# An antibody Fv against a PspA-associated domain

A glutamine in a loop of the target, a PspA-associated domain-containing protein, sits between the first and third heavy-chain CDRs of the starting antibody Fv. Acidic residues lie along the same loop, while the light chain faces a hydrophobic patch with basic residues nearby.

Target sequence: MIVRIMGEGQWTVAESNLDVLNALDSQVVSAVEDHDEEALGGALAALLGKVREVGTSLPDDAQEASDLVLPPSDASLDEVREKLSDSGLIAG

Starting design: VH: QVQLVQSGAEVKKPGASVKVSCKASGYTFTSYIMHWVRQAPGQGLEWMGYINPQDDSTKYNEKFKGKATMTSDTSASTAYMELSSLRSDDTAVYYCARLVNKDTLSFGYWGQGTTVTVSS VL: DIVMTQSPSTLSASVGDRVTITCKASQSIWDDLAWYQQKPGKAPKLLISDATTLQSGVPSRFSGSGSGTEFTLTISSLQPDDFATYFCQQNVIAPLTFGQGTKLEIK

Modelled complex:
Amino acid sequence: MIVRIMGEGQWTVAESNLDVLNALDSQVVSAVEDHDEEALGGALAALLGKVREVGTSLPDDAQEASDLVLPPSDASLDEVREKLSDSGLIAG
Amino acid sequence: QVQLVQSGAEVKKPGASVKVSCKASGYTFTSYIMHWVRQAPGQGLEWMGYINPQDDSTKYNEKFKGKATMTSDTSASTAYMELSSLRSDDTAVYYCARLVNKDTLSFGYWGQGTTVTVSS
Amino acid sequence: DIVMTQSPSTLSASVGDRVTITCKASQSIWDDLAWYQQKPGKAPKLLISDATTLQSGVPSRFSGSGSGTEFTLTISSLQPDDFATYFCQQNVIAPLTFGQGTKLEIK
């Protein structure tokens, strides 16, 4: 699947990595529900860091549509909440 | 000047197949993804998917997997979309479309449309 | 899938009117929204990309605004050539999705 990090770029991420990403996404959901800005910063950084670690970056001019879009590392709690679904940031 | 010229209208019976063509000119065909969009009579627009002529990779809207097959012929600068096992609800206008450029992810160029009518 | 909801579905207006068409996304699409104009029997024509960027050859009476989940297309002074159906489209997440359309009719 193709994952975009806003303001940064796109990565191809193998489906075998969804479990670890969903676990990190759960920490983002918890931080938003608790209105905990510090925990959110840590959880979001961990999620985005894992995408960069396990993904293969696409060129900046890649035309491929994304399957998933994640907030930038400096997103506010309100910005993350706006993107949050019942399943978190990652539907899966 | 970019142009996308599609094949002519088709009338088919249920169960048949149809192959719509989209001939591109005015740009390097392999440099841009070709999208397909359908419009049922009196209805809105639906994105069907795309083909990248550079490597023949495809992405389909899940709704059209198994219905549509997208291919390209780089020597002819032509993209194709085949619809299989046609039903009456496949009656629509089918458009090919290309992005404005690599920085603008909106459809700036459209074919004239190919009307496919499926009737018994 | 991201659902794009336009309002109104039909809009009646007179030449010279200021008209506004609204598009709402079911989740944030930042500014990755396009507006198209379509006349009967014709392919759609791109008016605006990235929510606010007017396309070459499109009259300056057209403008777009919004970000996140709510977007508007405004025609500042309606001309006879502007009676058409208008579609918004999000282009950030596959499947790419269009609004259901707004038909702009002469009053």

All structures and binding effects here are computed rather than measured, and they may be mistaken. HC and LC mark the binder's heavy and light chains, each numbered sequentially rather than by an antibody scheme.

Initially, HC Ser31, Ile33, Leu99 and Lys102 gather around that glutamine, target Gln63. Each variant is made from, and compared with, the working design, meaning the best one so far.

## The target loop and the hydrophobic patch

HC Y50F/LC W30Y underperforms the starting design in silico. In CDR-H2, Phe50 still rests against target Glu64 but lacks the hydroxyl with which Tyr50 hydrogen-bonds to the backbone of target Ala65. In CDR-L1, Tyr30 keeps the tryptophan's contacts with target Met6, Val69 and Lys83, and elsewhere HC Leu105 gains packing against target Gln63. The missing hydrogen bond is a plausible cause, though the smaller LC ring may contribute.

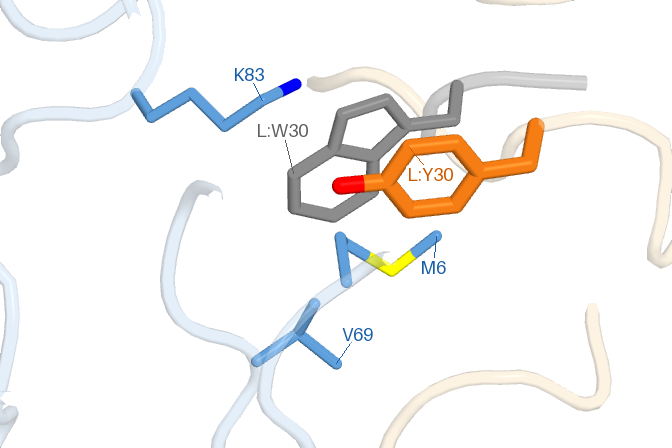
LC W30Y, with the old side chain in gray, the new one in orange and target Met6, Val69 and Lys83 in blue. Each close-up shows one of several predicted models, with close polar atoms joined by dashes; the text goes by what most predictions agree on, which may be fewer bonds.

HC I33A gives a large predicted loss. Ile33, in CDR-H1, lies against target Gln63 and Glu64 and hydrogen-bonds to Gln63 through its backbone. The variant cannot be placed reliably on the target, but alanine retains that backbone, so lost side-chain packing is the likely cost.

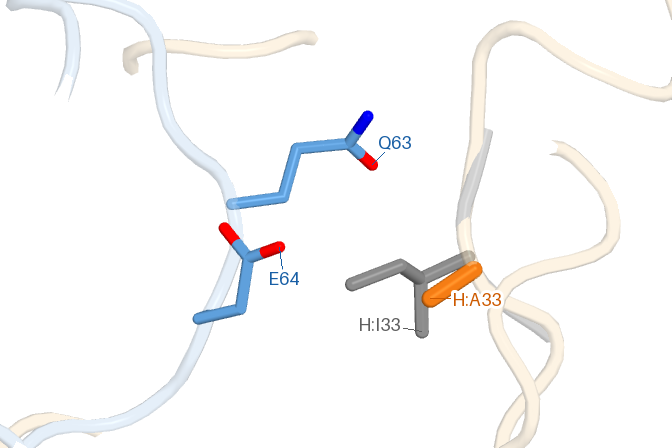
HC I33A laid onto the earlier design's pose, beside target Gln63 and Glu64.

LC S28R underperforms in silico. Ser28, in CDR-L1, sits against target Lys83 and makes a backbone hydrogen bond to it. Where the arginine goes is uncertain, although a long cation beside a lysine may be repelled.

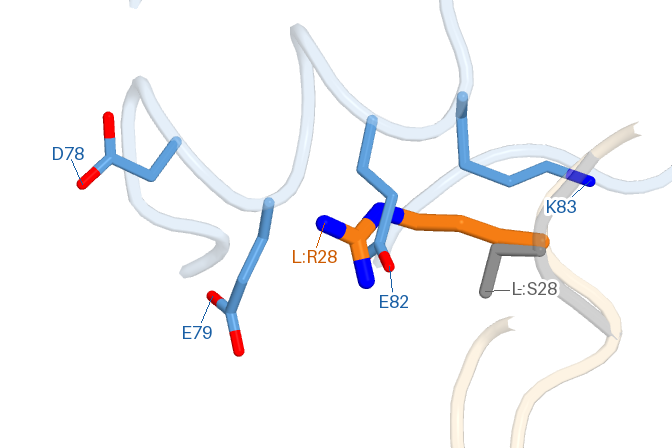
LC S28R laid onto the earlier design's pose, near target Asp78, Glu79, Glu82 and Lys83.

HC K59F/LC W30E brings a large predicted loss, and no dependable complex emerges. Phenylalanine cannot reproduce the salt bridge from HC Lys59 to target Asp67, and glutamate puts a charge where LC Trp30 covers target Met6 and Val69. Either substitution could be responsible.

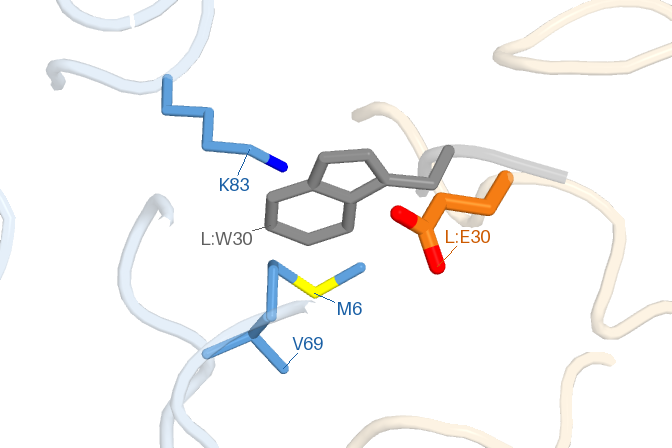
LC W30E with target Met6, Val69 and Lys83.

HC Y50F/LC Q27D underperforms by a wide margin in silico. The hydroxyl that reaches target Ala65 is again removed, and LC Gln27, which only grazes target Lys83, becomes shorter and acidic. With the binding geometry unresolved, the share of each substitution is unknown.

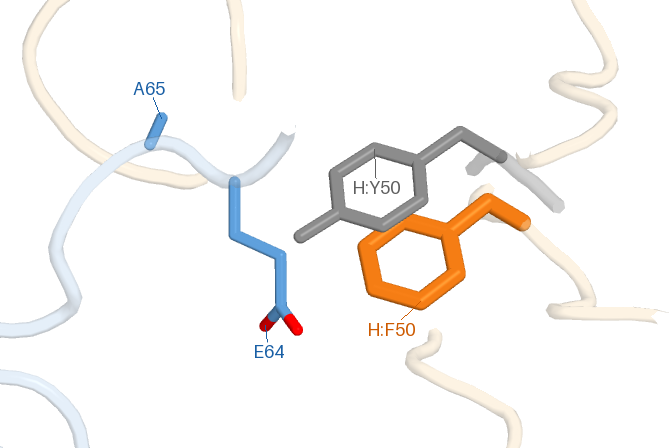
HC Y50F with target Glu64 and Ala65.

HC I33L is a predicted loss, though a smaller one than with alanine. Leucine keeps the size and hydrophobicity of isoleucine but branches farther from the backbone. Its contacts are uncertain, yet the result suggests that shape matters against target Gln63 and Glu64.

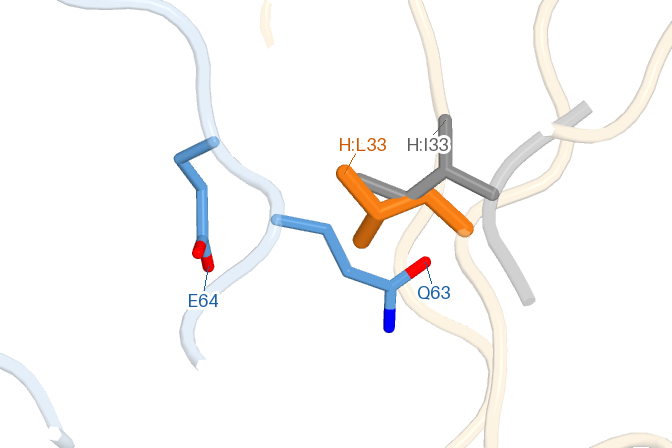
HC I33L with target Gln63 and Glu64.

For HC Y32R, the predicted loss is large. Tyr32 makes only glancing contact with target Gln63, and the variant has no trustworthy placement, so the contacts do not explain the result. The aromatic ring might help hold CDR-H1 in shape.

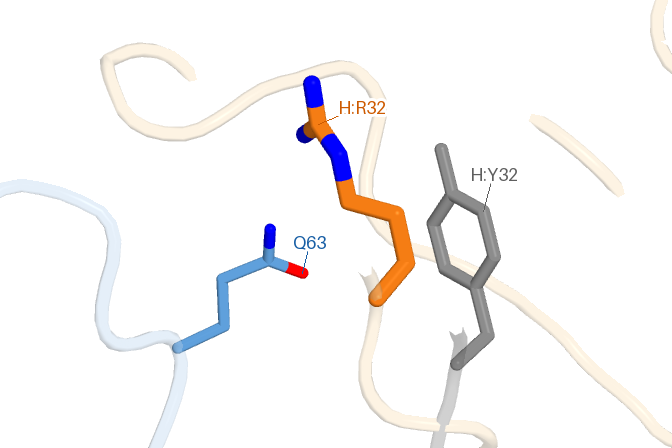
HC Y32R with target Gln63.

LC A94L/L96F strongly underperforms in silico. In CDR-L3, Ala94 forms a backbone-to-backbone hydrogen bond with target Ser66, while Leu96 just brushes target Ala65. Larger side chains may crowd this close approach, but the modelled complex is too uncertain to show it.

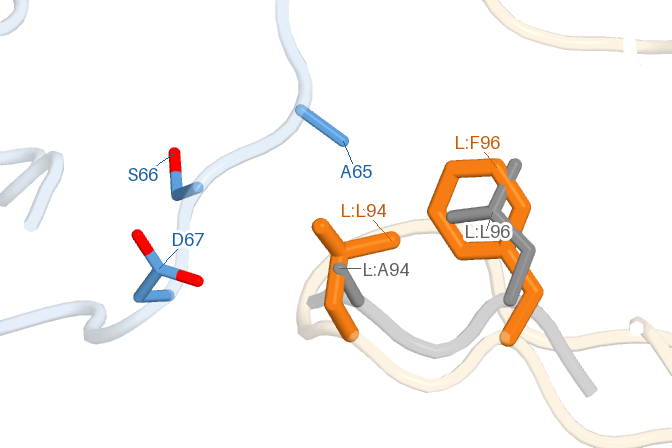
LC A94L/L96F with target Ala65, Ser66 and Asp67.

HC Y50W produces a large predicted loss and leaves the binding mode unclear. Tryptophan is aromatic and can donate a hydrogen bond, but its bulkier ring probably cannot present that donor to the target Ala65 backbone as tyrosine does.

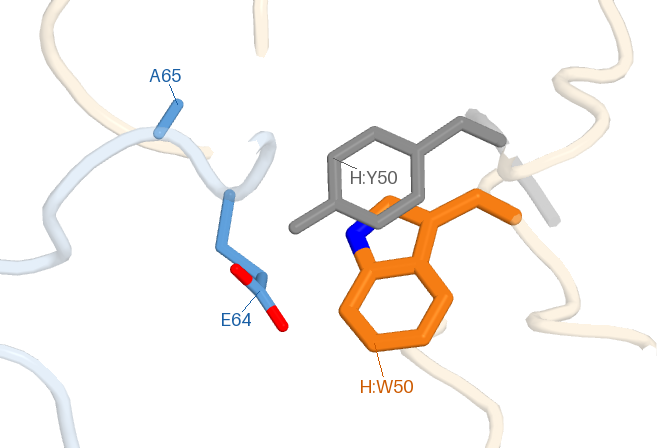
HC Y50W with target Glu64 and Ala65.

HC I33P/N101D underperforms heavily in silico, with no reliable structure to inspect. Proline removes the backbone NH and reshapes the side chain at a position that both bonds to and packs against target Gln63. HC Asn101, in CDR-H3, has no consistent target contact, though an added acid near an acidic loop could also hurt. The working design is still the starting one.

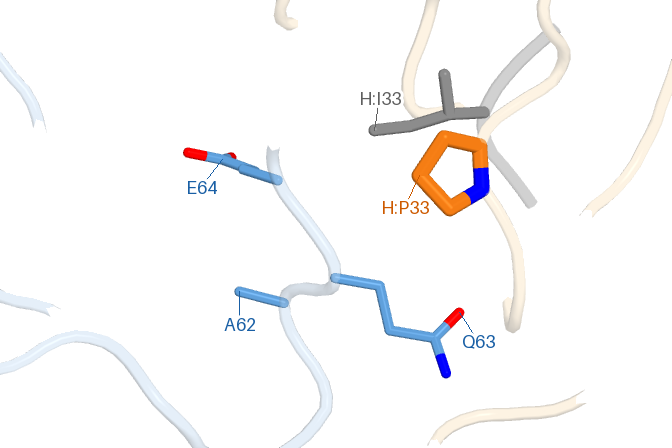
HC I33P with target Ala62, Gln63 and Glu64.

## CDR-H3 and its neighbours along the target loop

HC L105H/LC T53S gives a predicted gain. Leu105, in CDR-H3, has no persistent contact in the starting design, whereas His105 lightly touches target Ala62 and Gln63. LC position 53, in CDR-L2, makes no lasting contact with either side chain. Elsewhere, HC Lys59 gains packing against target Ala65, and HC Tyr50 loses its packing against target Glu64. A polar ring may suit the glutamine's surroundings better than leucine, but neither substitution is tested alone. Both are carried into the working design.

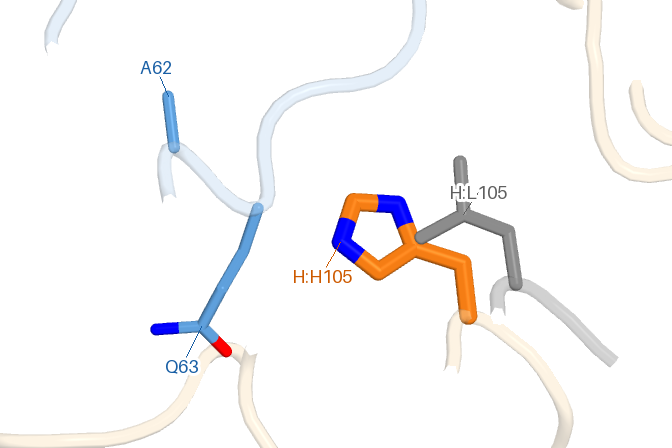
HC L105H with target Ala62 and Gln63.

LC W30V/A94K underperforms the new working design in silico. LC Lys94 keeps the backbone bond with target Ser66, packs against target Ala65 and Asp67, hydrogen-bonds to the Ala65 backbone and forms a salt bridge with Asp67. New hydrogen bonds also join HC His105 to the target Ala62 backbone, and the LC Val92 backbone to that of target Ser66.

However, LC Val30 scarcely reaches target Met6 and gives up Val69 and Lys83. HC Tyr50 also loses its hydrogen bond to target Ala65, and HC Lys59 its packing there. The added polar contacts apparently cannot repay an uncovered hydrophobic patch and displaced heavy-chain contacts.

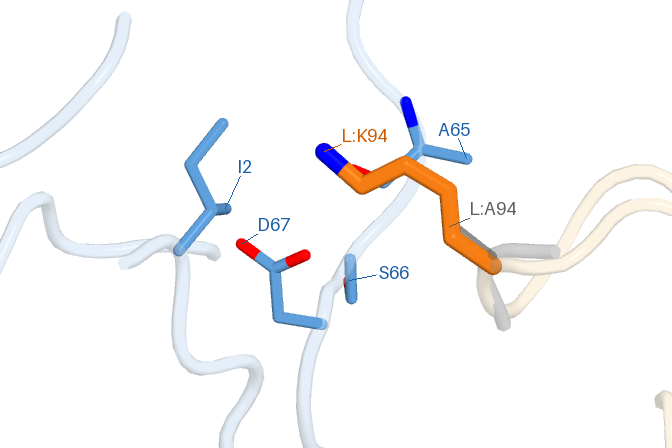
LC A94K with target Ile2, Ala65, Ser66 and Asp67.

HC Y50F alone causes a large predicted loss. The hydrogen bond to the target Ala65 backbone disappears, and Phe50 only skims target Glu64. HC Lys59 also stops packing against Ala65, while LC Val92 gains a backbone bond with target Ser66. This variant isolates the hydroxyl, which appears to help hold the target loop against CDR-H2.

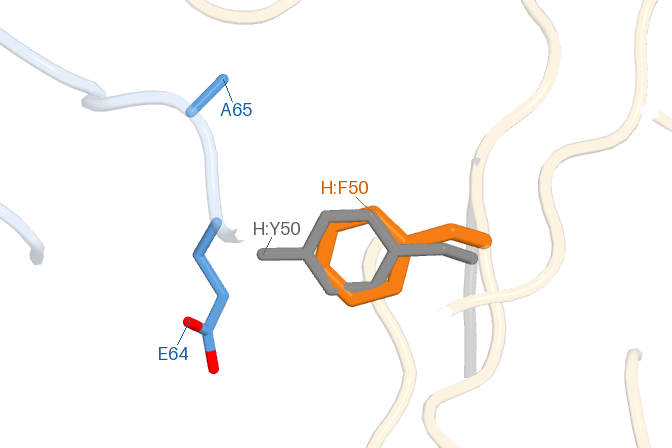
HC Y50F beside target Glu64 and Ala65.

HC Y50R/LC I93V underperforms sharply in silico, and its position on the target is unresolved. A flexible cation replaces the rigid ring and hydroxyl of HC Tyr50, and valine trims the LC side chain that meets target Val69. The other HC Tyr50 variants make the arginine a likely cause, without clearing the valine.

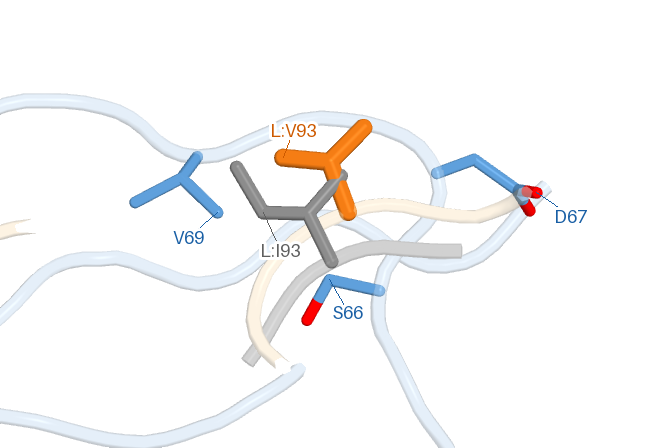
LC I93V with target Ser66, Asp67 and Val69.

## CDR-L3 and the target's charged edges

LC V92D outperforms the working design in silico. Val92, in CDR-L3, has only marginal contact with target Ser66 and Val69. Asp92 packs against Val69 and forms salt bridges with target Arg4 and Lys83, so its short acidic side chain seems well matched to these basic residues.

CDR-L1 engages further too. LC Gln27 hydrogen-bonds to target Lys83, LC Ser28 makes a backbone-to-backbone bond with target Glu82, and LC Asp32 forms a salt bridge with target Arg4. The aspartate may draw the neighbouring loop into place, and it joins the working design.

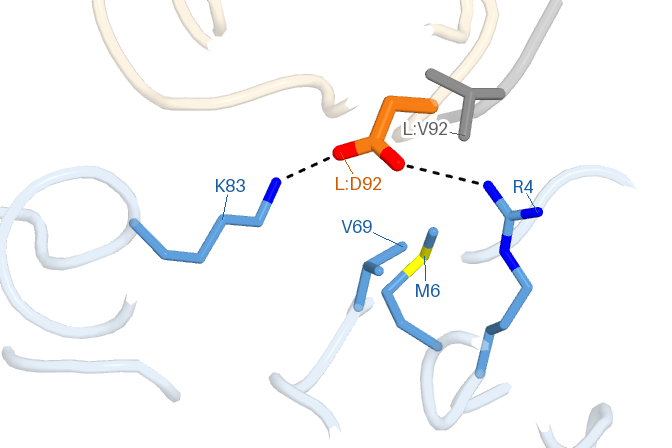
LC V92D with target Arg4, Met6, Val69 and Lys83.

With HC I33P/LC D92L comes a large predicted loss. Leucine cannot keep the salt bridges to target Arg4 and Lys83, and proline again alters the backbone facing target Gln63. No credible complex is obtained, and the effects cannot be separated.

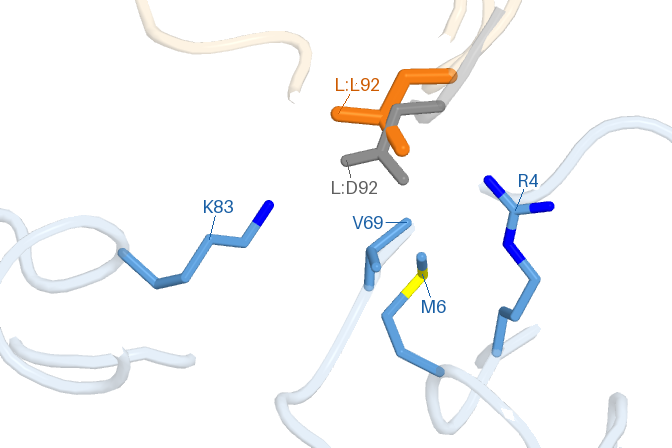
LC D92L with target Arg4, Met6, Val69 and Lys83.

HC I33A, tried on this working design, again underperforms greatly in silico and yields no settled binding mode. The added light-chain salt bridges do not seem to make up for the isoleucine's packing against target Gln63 and Glu64.

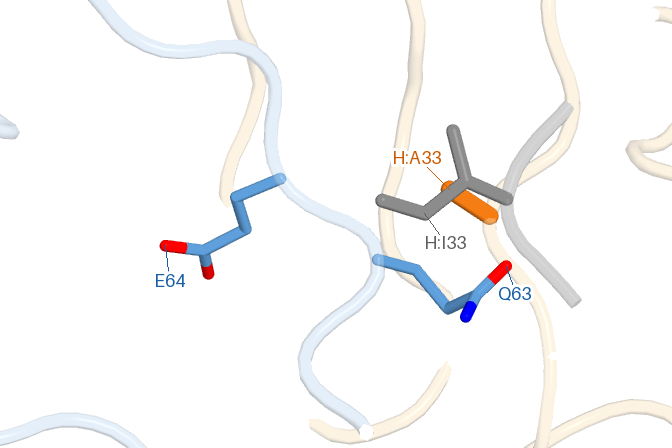
HC I33A with target Gln63 and Glu64.

HC Q54R leaves predicted binding about unchanged. Gln54, in CDR-H2, has no stable target contact, whereas Arg54 forms a salt bridge with target Glu64. The attraction may be offset by the cost of desolvating and ordering a flexible side chain. The substitution is not carried forward.

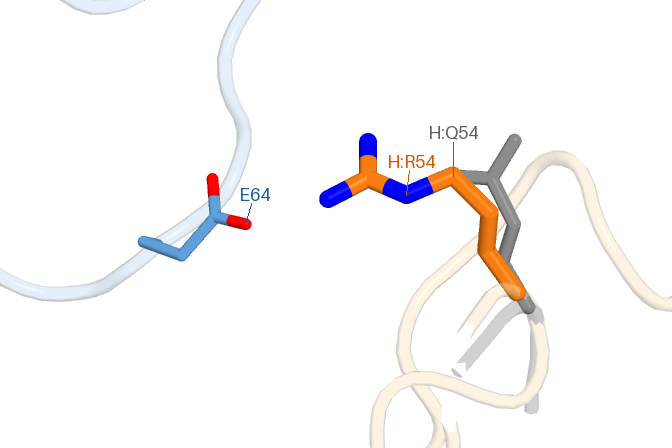
HC Q54R with target Glu64.

## The whole interface

The best design overall carries HC L105H/LC T53S/LC V92D. It shows a large predicted gain over the start, and its modelled interface is moderately confident.

Final design: VH: QVQLVQSGAEVKKPGASVKVSCKASGYTFTSYIMHWVRQAPGQGLEWMGYINPQDDSTKYNEKFKGKATMTSDTSASTAYMELSSLRSDDTAVYYCARLVNKDTHSFGYWGQGTTVTVSS VL: DIVMTQSPSTLSASVGDRVTITCKASQSIWDDLAWYQQKPGKAPKLLISDATSLQSGVPSRFSGSGSGTEFTLTISSLQPDDFATYFCQQNDIAPLTFGQGTKLEIK

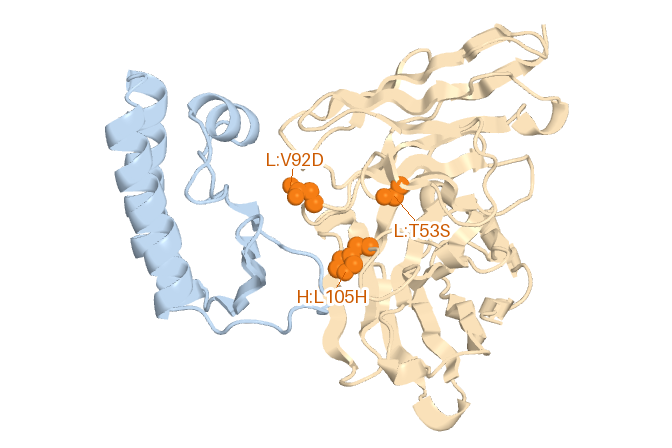
The final complex, with the target in pale blue, the binder in pale orange and the side chains that differ from the start as orange spheres.

Along the target loop, the predictions favor a close fit and hydrogen bonds to the backbone. HC position 33 does best as isoleucine against target Gln63 and Glu64, and HC position 50 as tyrosine, with its hydroxyl reaching target Ala65. HC Ser31, Leu99, Lys102 and His105 complete the surroundings of Gln63, although the histidine's benefit is seen only together with LC Ser53. HC Lys59 pairs with target Asp67, and the small LC Ala94 bonds to the backbone of target Ser66.

On the light-chain side, the predictions favor an aspartate at LC position 92 for target Arg4 and Lys83. They also favor hydrophobic cover from LC Trp30 and Ile93 around target Met6 and Val69, though that evidence comes only from paired substitutions.

They argue against shrinking or reshaping HC Ile33, removing the HC Tyr50 hydroxyl, and putting arginine at HC position 32 or LC position 28. Enlarging LC positions 94 and 96 together is also disfavored. An extra salt bridge does not ensure a predicted gain: the charge that helps here meets a cluster of opposite charges and preserves the surrounding contacts.